# Substitutions in a nanobody against a DUF2147 domain-containing protein

The target was a DUF2147 domain-containing protein from Saprospiraceae.

Target sequence: MKYRISLFILLGIFVQSGFSQNAIGIWKNLDDSDGKEKSHIEIYEHNGKLRGKVIKLLPSATITKCDQCTGDKKGKSLVGMDILWDMVKVGNKWENGEILDPKSGKIYSCKIELDGKDKLKVRGFMGVSILGRTQTWYKVK

Starting nanobody, numbered sequentially along the chain: EVQLVESGGGLVQTGDSLRLSCAASGSTGSIDVMAWFRQAPGKQRELVARVFDDGDIYYADFAKVRFTISRDTAKQTVYLQMSSLRPEDTAVYYCAVTVRGKFYWGQGTQVTVSS

All structures and binding outcomes described here were computed, and none has been tested by experiment.

## S30T and D53A

Together, S30T and D53A reduced predicted binding relative to the starting nanobody, the initial baseline. Neither serine nor threonine at CDR1 position 30 touched the target consistently. In CDR2, alanine removed the salt bridge from D53 to target K106, and nanobody A35 also lost its packing against target L131. The missing charge pair was the likeliest cause, although it was not tested separately.

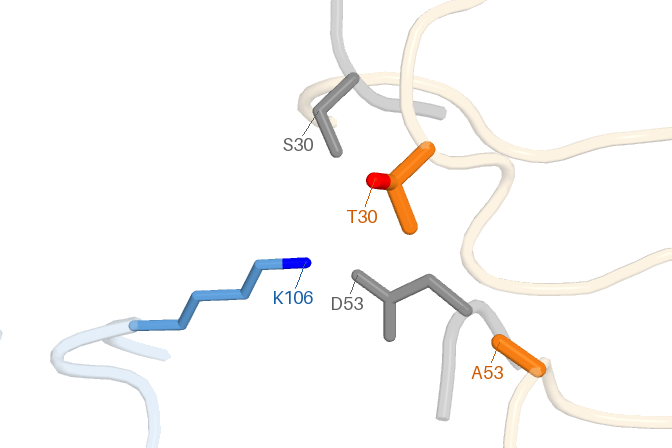
D53A and S30T with target K106, showing old side chains in gray, new ones in orange and the target in blue. Dashes in these pictures mark polar contacts in a single prediction; the text counts only contacts that most of the models share.

## D56Q

D56Q greatly reduced predicted binding. In CDR2, D56 had formed a salt bridge with target R133, whereas the glutamine candidate could not be placed reliably on the target. Glutamine is polar but neutral, which suggested that the negative charge mattered.

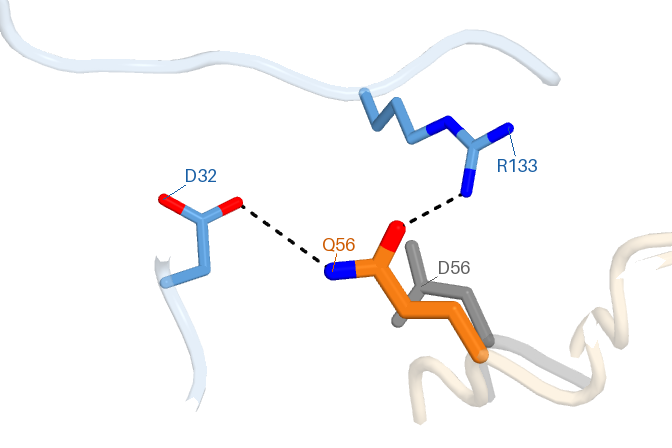
D56Q with the target's D32 and R133.

## G101R

Predicted binding improved with G101R, and this candidate became the baseline. The CDR3 glycine had only grazed target M126 and G127. Arginine formed a salt bridge with target E98 and hydrogen bonds to target S109 and the backbone of target I107. Its long, positively charged side chain apparently reached polar partners that were inaccessible to glycine.

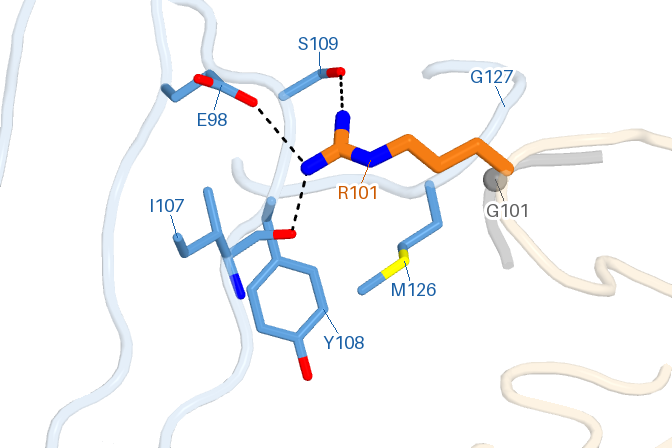
G101R with target E98, I107, S109, M126 and G127.

## D32I and A35Y

Combining D32I with A35Y sharply reduced predicted binding. Of these CDR1 residues, D32 had paired with target K106 and packed against target M126, while A35 lay against target L131. The candidate had no dependable binding orientation. Loss of the charge or crowding by tyrosine could each have been responsible.

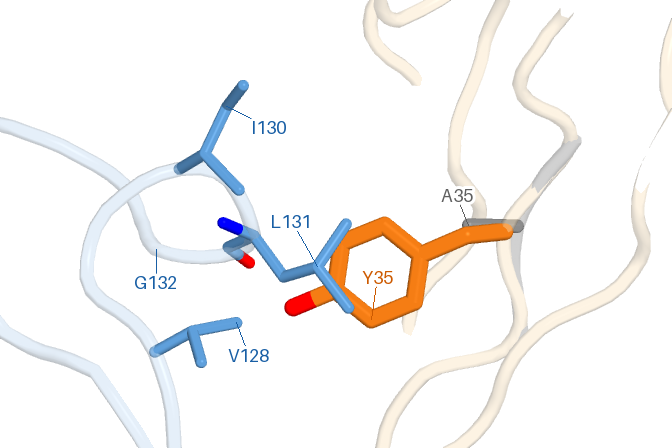
A35Y overlaid on the earlier design's pose, with target V128, I130, L131 and G132.

## T98V and F103L

The CDR3 pair T98V and F103L improved predicted binding, and both were carried forward. Valine kept threonine's contact with target M126, replacing a hydroxyl with a methyl group that may better suit methionine. Leucine retained the packing of F103 against target V128 but not L131, and nanobody R101 gained contact with target M126. The benefit could not be assigned to either substitution alone.

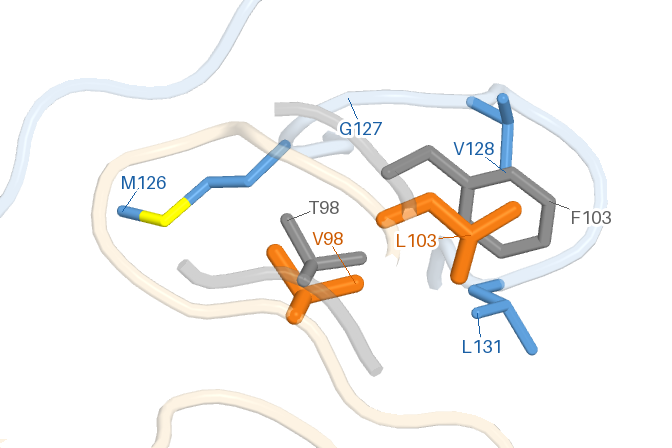
F103L and T98V with target M126, G127, V128 and L131.

## V33I and F52Y

With V33I and F52Y, predicted binding improved, and both joined the baseline. In CDR1, V33 had brushed target L131, and isoleucine lightly touched M126 as well. In CDR2, F52 had rested against target G132 and R133. Tyrosine kept the R133 contact and formed a hydrogen bond to the backbone of target L131, while nanobody R101 gained packing against target I107. The added hydroxyl plausibly helped, but its effect was not isolated.

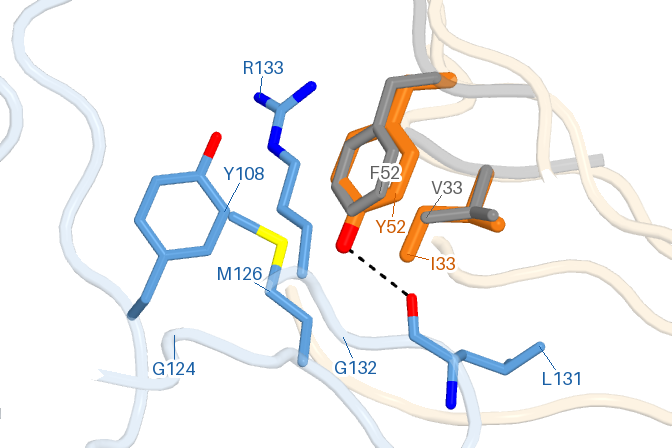
F52Y and V33I with target M126, L131, G132 and R133.

## A35I

A35I alone greatly reduced predicted binding. Alanine made only marginal contact with target L131 in this baseline, and isoleucine packed against it more fully. However, nanobody F37, R101 and L103 lost their packing against target I130, I107 and V128, respectively. The extra bulk may have displaced the wider interface, an interpretation also consistent with the candidate containing A35Y.

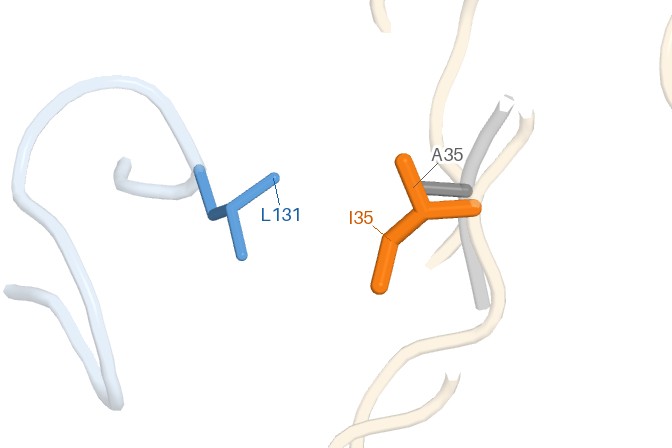
A35I with target L131.

## Y52F and R101G

Restoring two starting residues through Y52F and R101G reduced predicted binding substantially. Phenylalanine packed against target G132 and R133 but lacked the hydrogen bond to L131. Glycine gave up arginine's contacts with target E98, I107, S109 and M126, and a backbone hydrogen bond with target G127 dwindled to a light touch. New packing between nanobody I33 and target L131 evidently did not compensate.

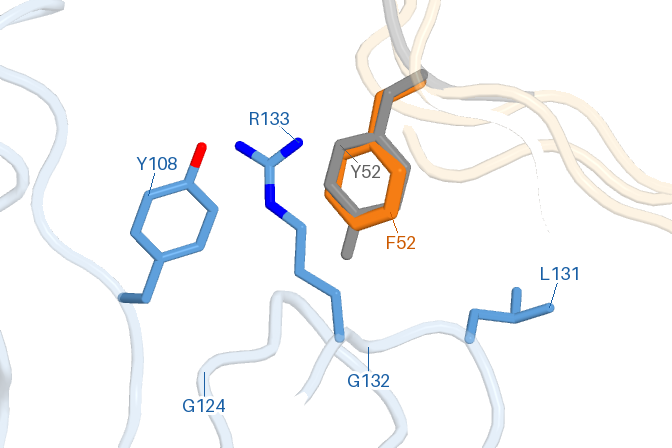
Y52F with target Y108, G124, L131, G132 and R133.

## D32M and I33F

Predicted binding was greatly reduced by D32M with I33F. No reliable complex emerged, so the new contacts were unknown. Methionine could not reproduce the salt bridge to target K106, and phenylalanine may have been too large where isoleucine had skimmed target M126 and L131.

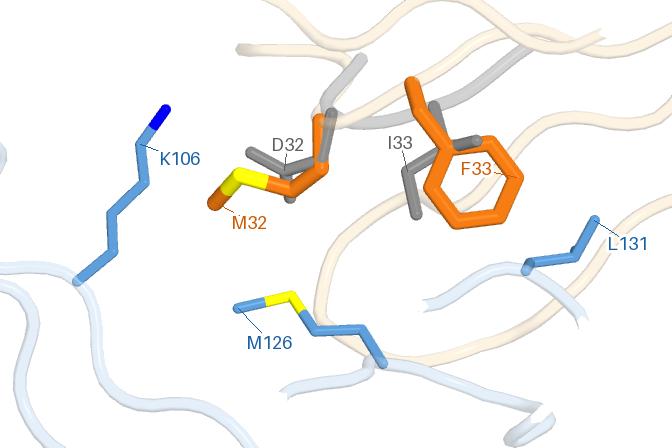
D32M and I33F with target K106, M126 and L131.

## V98Y and R101P

The candidate carrying V98Y and R101P showed sharply reduced predicted binding. Tyrosine kept valine's contact with target M126 and added G127, but proline replaced none of arginine's interactions. Nanobody Y52 and L103 gained packing against target L131, while L103 left target V128. Loss of the arginine network probably contributed, and proline may also have reshaped CDR3.

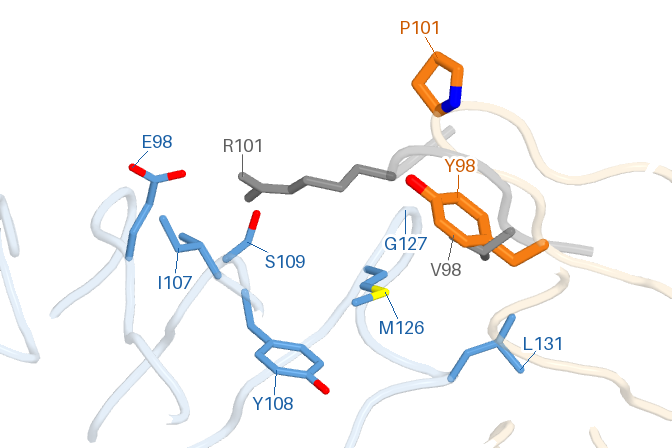
R101P and V98Y with target E98, I107, S109, M126, G127 and L131.

## D32F and R101G

D32F with R101G greatly reduced predicted binding. Phenylalanine lay against target K106, Y108 and M126 without aspartate's salt bridge, and glycine retained only faint contact with target M126 and G127. Aromatic packing seemingly could not make up for losing the charge pairs with target K106 and E98.

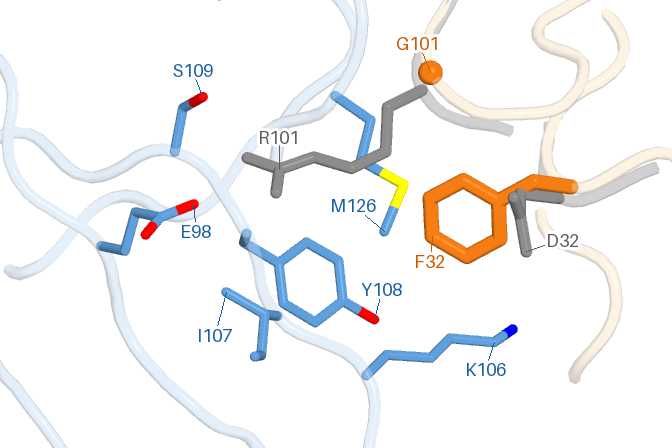
R101G and D32F with target E98, K106, Y108 and M126.

## D32Q and R101V

A large reduction in predicted binding followed D32Q and R101V. Both new side chains still touched target M126, but the salt bridges to target K106 and E98 disappeared, along with arginine's hydrogen bonds. Contact with the methionine thus appeared insufficient without these polar interactions.

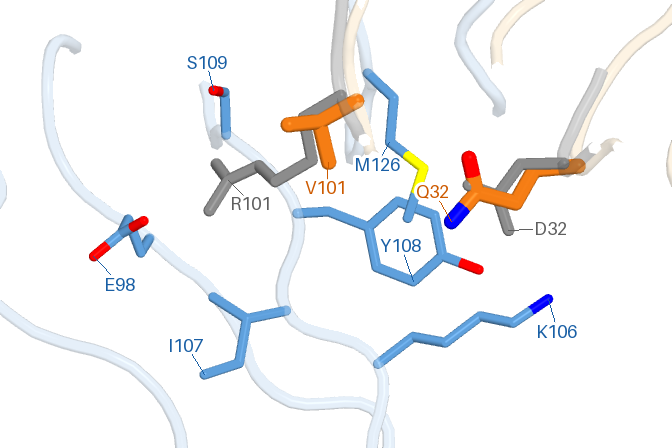
R101V and D32Q with target E98, K106, S109 and M126.

## D54W

In CDR2, D54W strongly reduced predicted binding. Aspartate had formed a salt bridge with target R133, whereas tryptophan settled against target K106 and Y108. Nanobody Y52 also lost its packing against target R133, as did R101 against target I107 and M126. Both the missing charge and the bulky ring may have contributed.

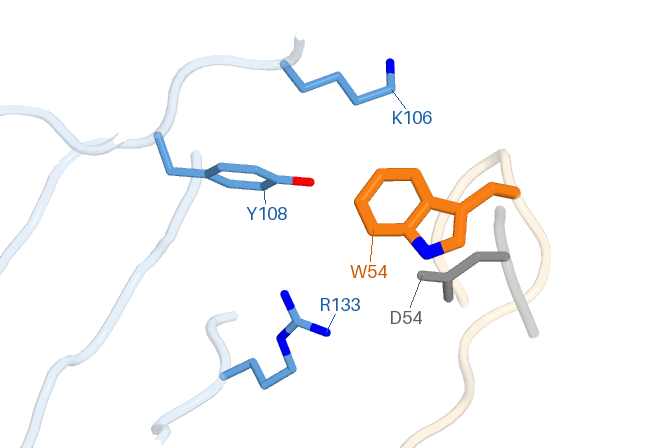
D54W with target K106, Y108 and R133.

## R50A

Predicted binding was much reduced by R50A. This CDR2 arginine had lain along target L131 and donated a hydrogen bond to the backbone of target G132, whereas alanine scarcely reached L131. Nanobody I33 and L47 gained packing against that leucine, but R101 lost its salt bridge to target E98 and its packing against target I107. R50 may therefore have helped to orient the whole nanobody.

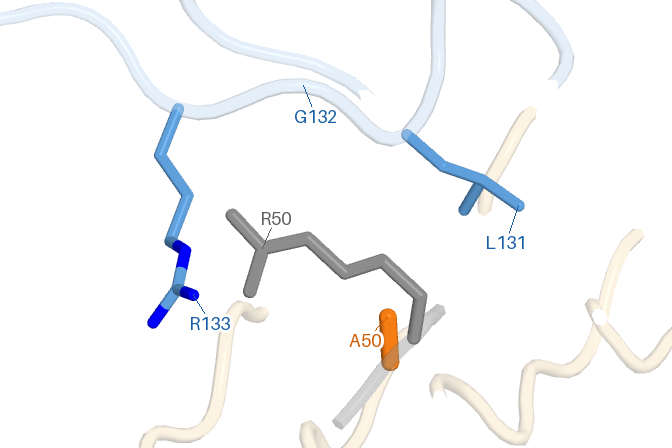
R50A with target L131, G132 and R133.

## L103H

L103H greatly reduced predicted binding. Leucine had packed against target V128, and with histidine the nanobody's placement became uncertain. Since both leucine and phenylalanine had been accommodated here, histidine's polarity was a likelier problem than its ring.

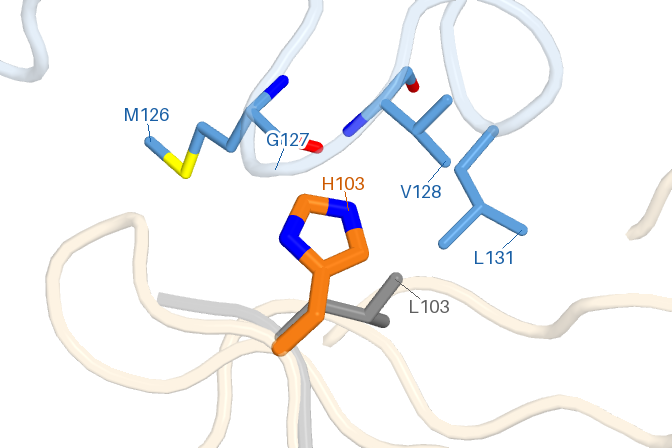
L103H overlaid on the earlier design's pose, with target M126, G127, V128 and L131.

## R101Y and L103K

Together, R101Y and L103K sharply reduced predicted binding. The modeled arrangement was too uncertain to assign contacts. Tyrosine lacks the charge that had paired with target E98, and lysine would bring a charge beside nonpolar target V128, so either could have contributed.

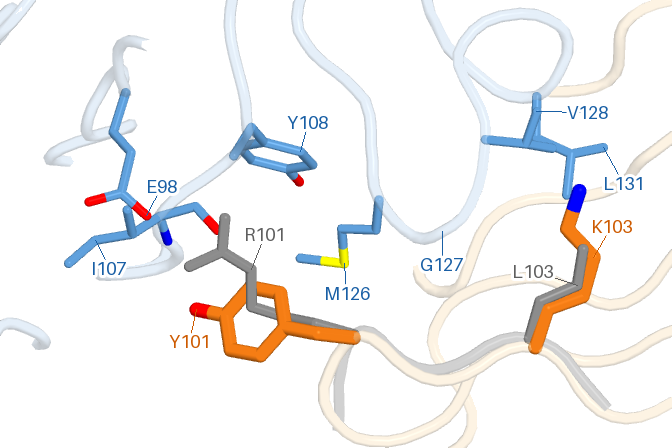
R101Y and L103K overlaid on the earlier design's pose, with target E98, I107, M126 and V128.

## Y52D and L103Y

Predicted binding was greatly reduced with Y52D and L103Y. This candidate also lacked a trustworthy bound structure. Aspartate probably could not reproduce tyrosine's packing against target R133 or its reach to the backbone of target L131, while L103Y added bulk and a hydroxyl near target V128. These effects could not be separated.

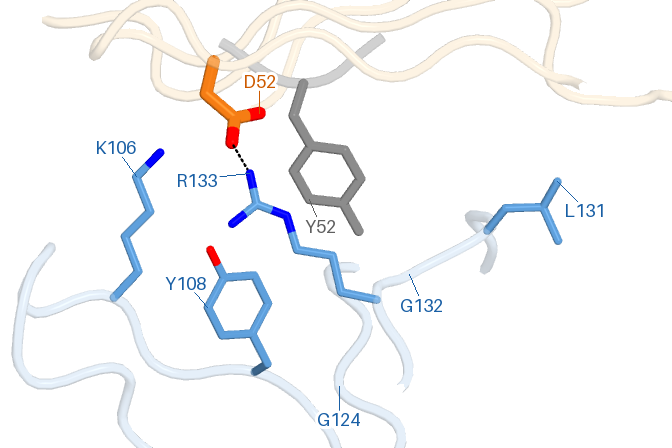
Y52D with target K106, Y108, L131, G132 and R133.

## The design carrying V33I, F52Y, T98V, G101R and F103L

The best design was the baseline established by V33I and F52Y, which also retained G101R, T98V and F103L. Its predicted binding was greatly improved over the start, and its interface was modeled with confidence.

Final sequence: EVQLVESGGGLVQTGDSLRLSCAASGSTGSIDIMAWFRQAPGKQRELVARVYDDGDIYYADFAKVRFTISRDTAKQTVYLQMSSLRPEDTAVYYCAVVVRRKLYWGQGTQVTVSS

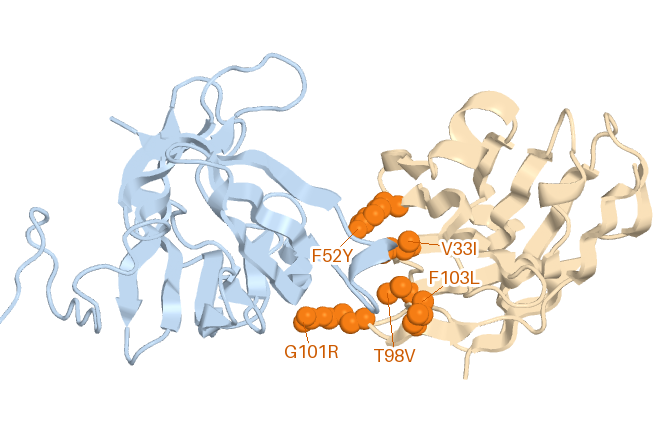
The final complex, with the target in pale blue, the nanobody in pale orange and side chains that differ from the start as orange spheres.

The predictions favored a binder that covered the target's hydrophobic stretch from M126 to L131 and paired with the charges around it. Nonpolar V98 and L103 on the nanobody met target M126 and V128, while framework F37 and L47 covered target I130, with F37 also reaching L131. Nanobody aspartates 32 and 53 paired with target K106, and aspartates 54 and 56 with target R133. Arginine at nanobody position 101 engaged target E98 and the strand containing I107 and S109. Nanobody R50 and Y52 each combined packing with a hydrogen bond to the target backbone.

The predictions disfavored neutralizing the interface aspartates, replacing either arginine, enlarging A35 or placing a polar residue at nanobody position 103, although the evidence for D32 and D53 came only from paired substitutions. Extra local packing was not favored when it came at the cost of salt bridges or contacts elsewhere in the interface.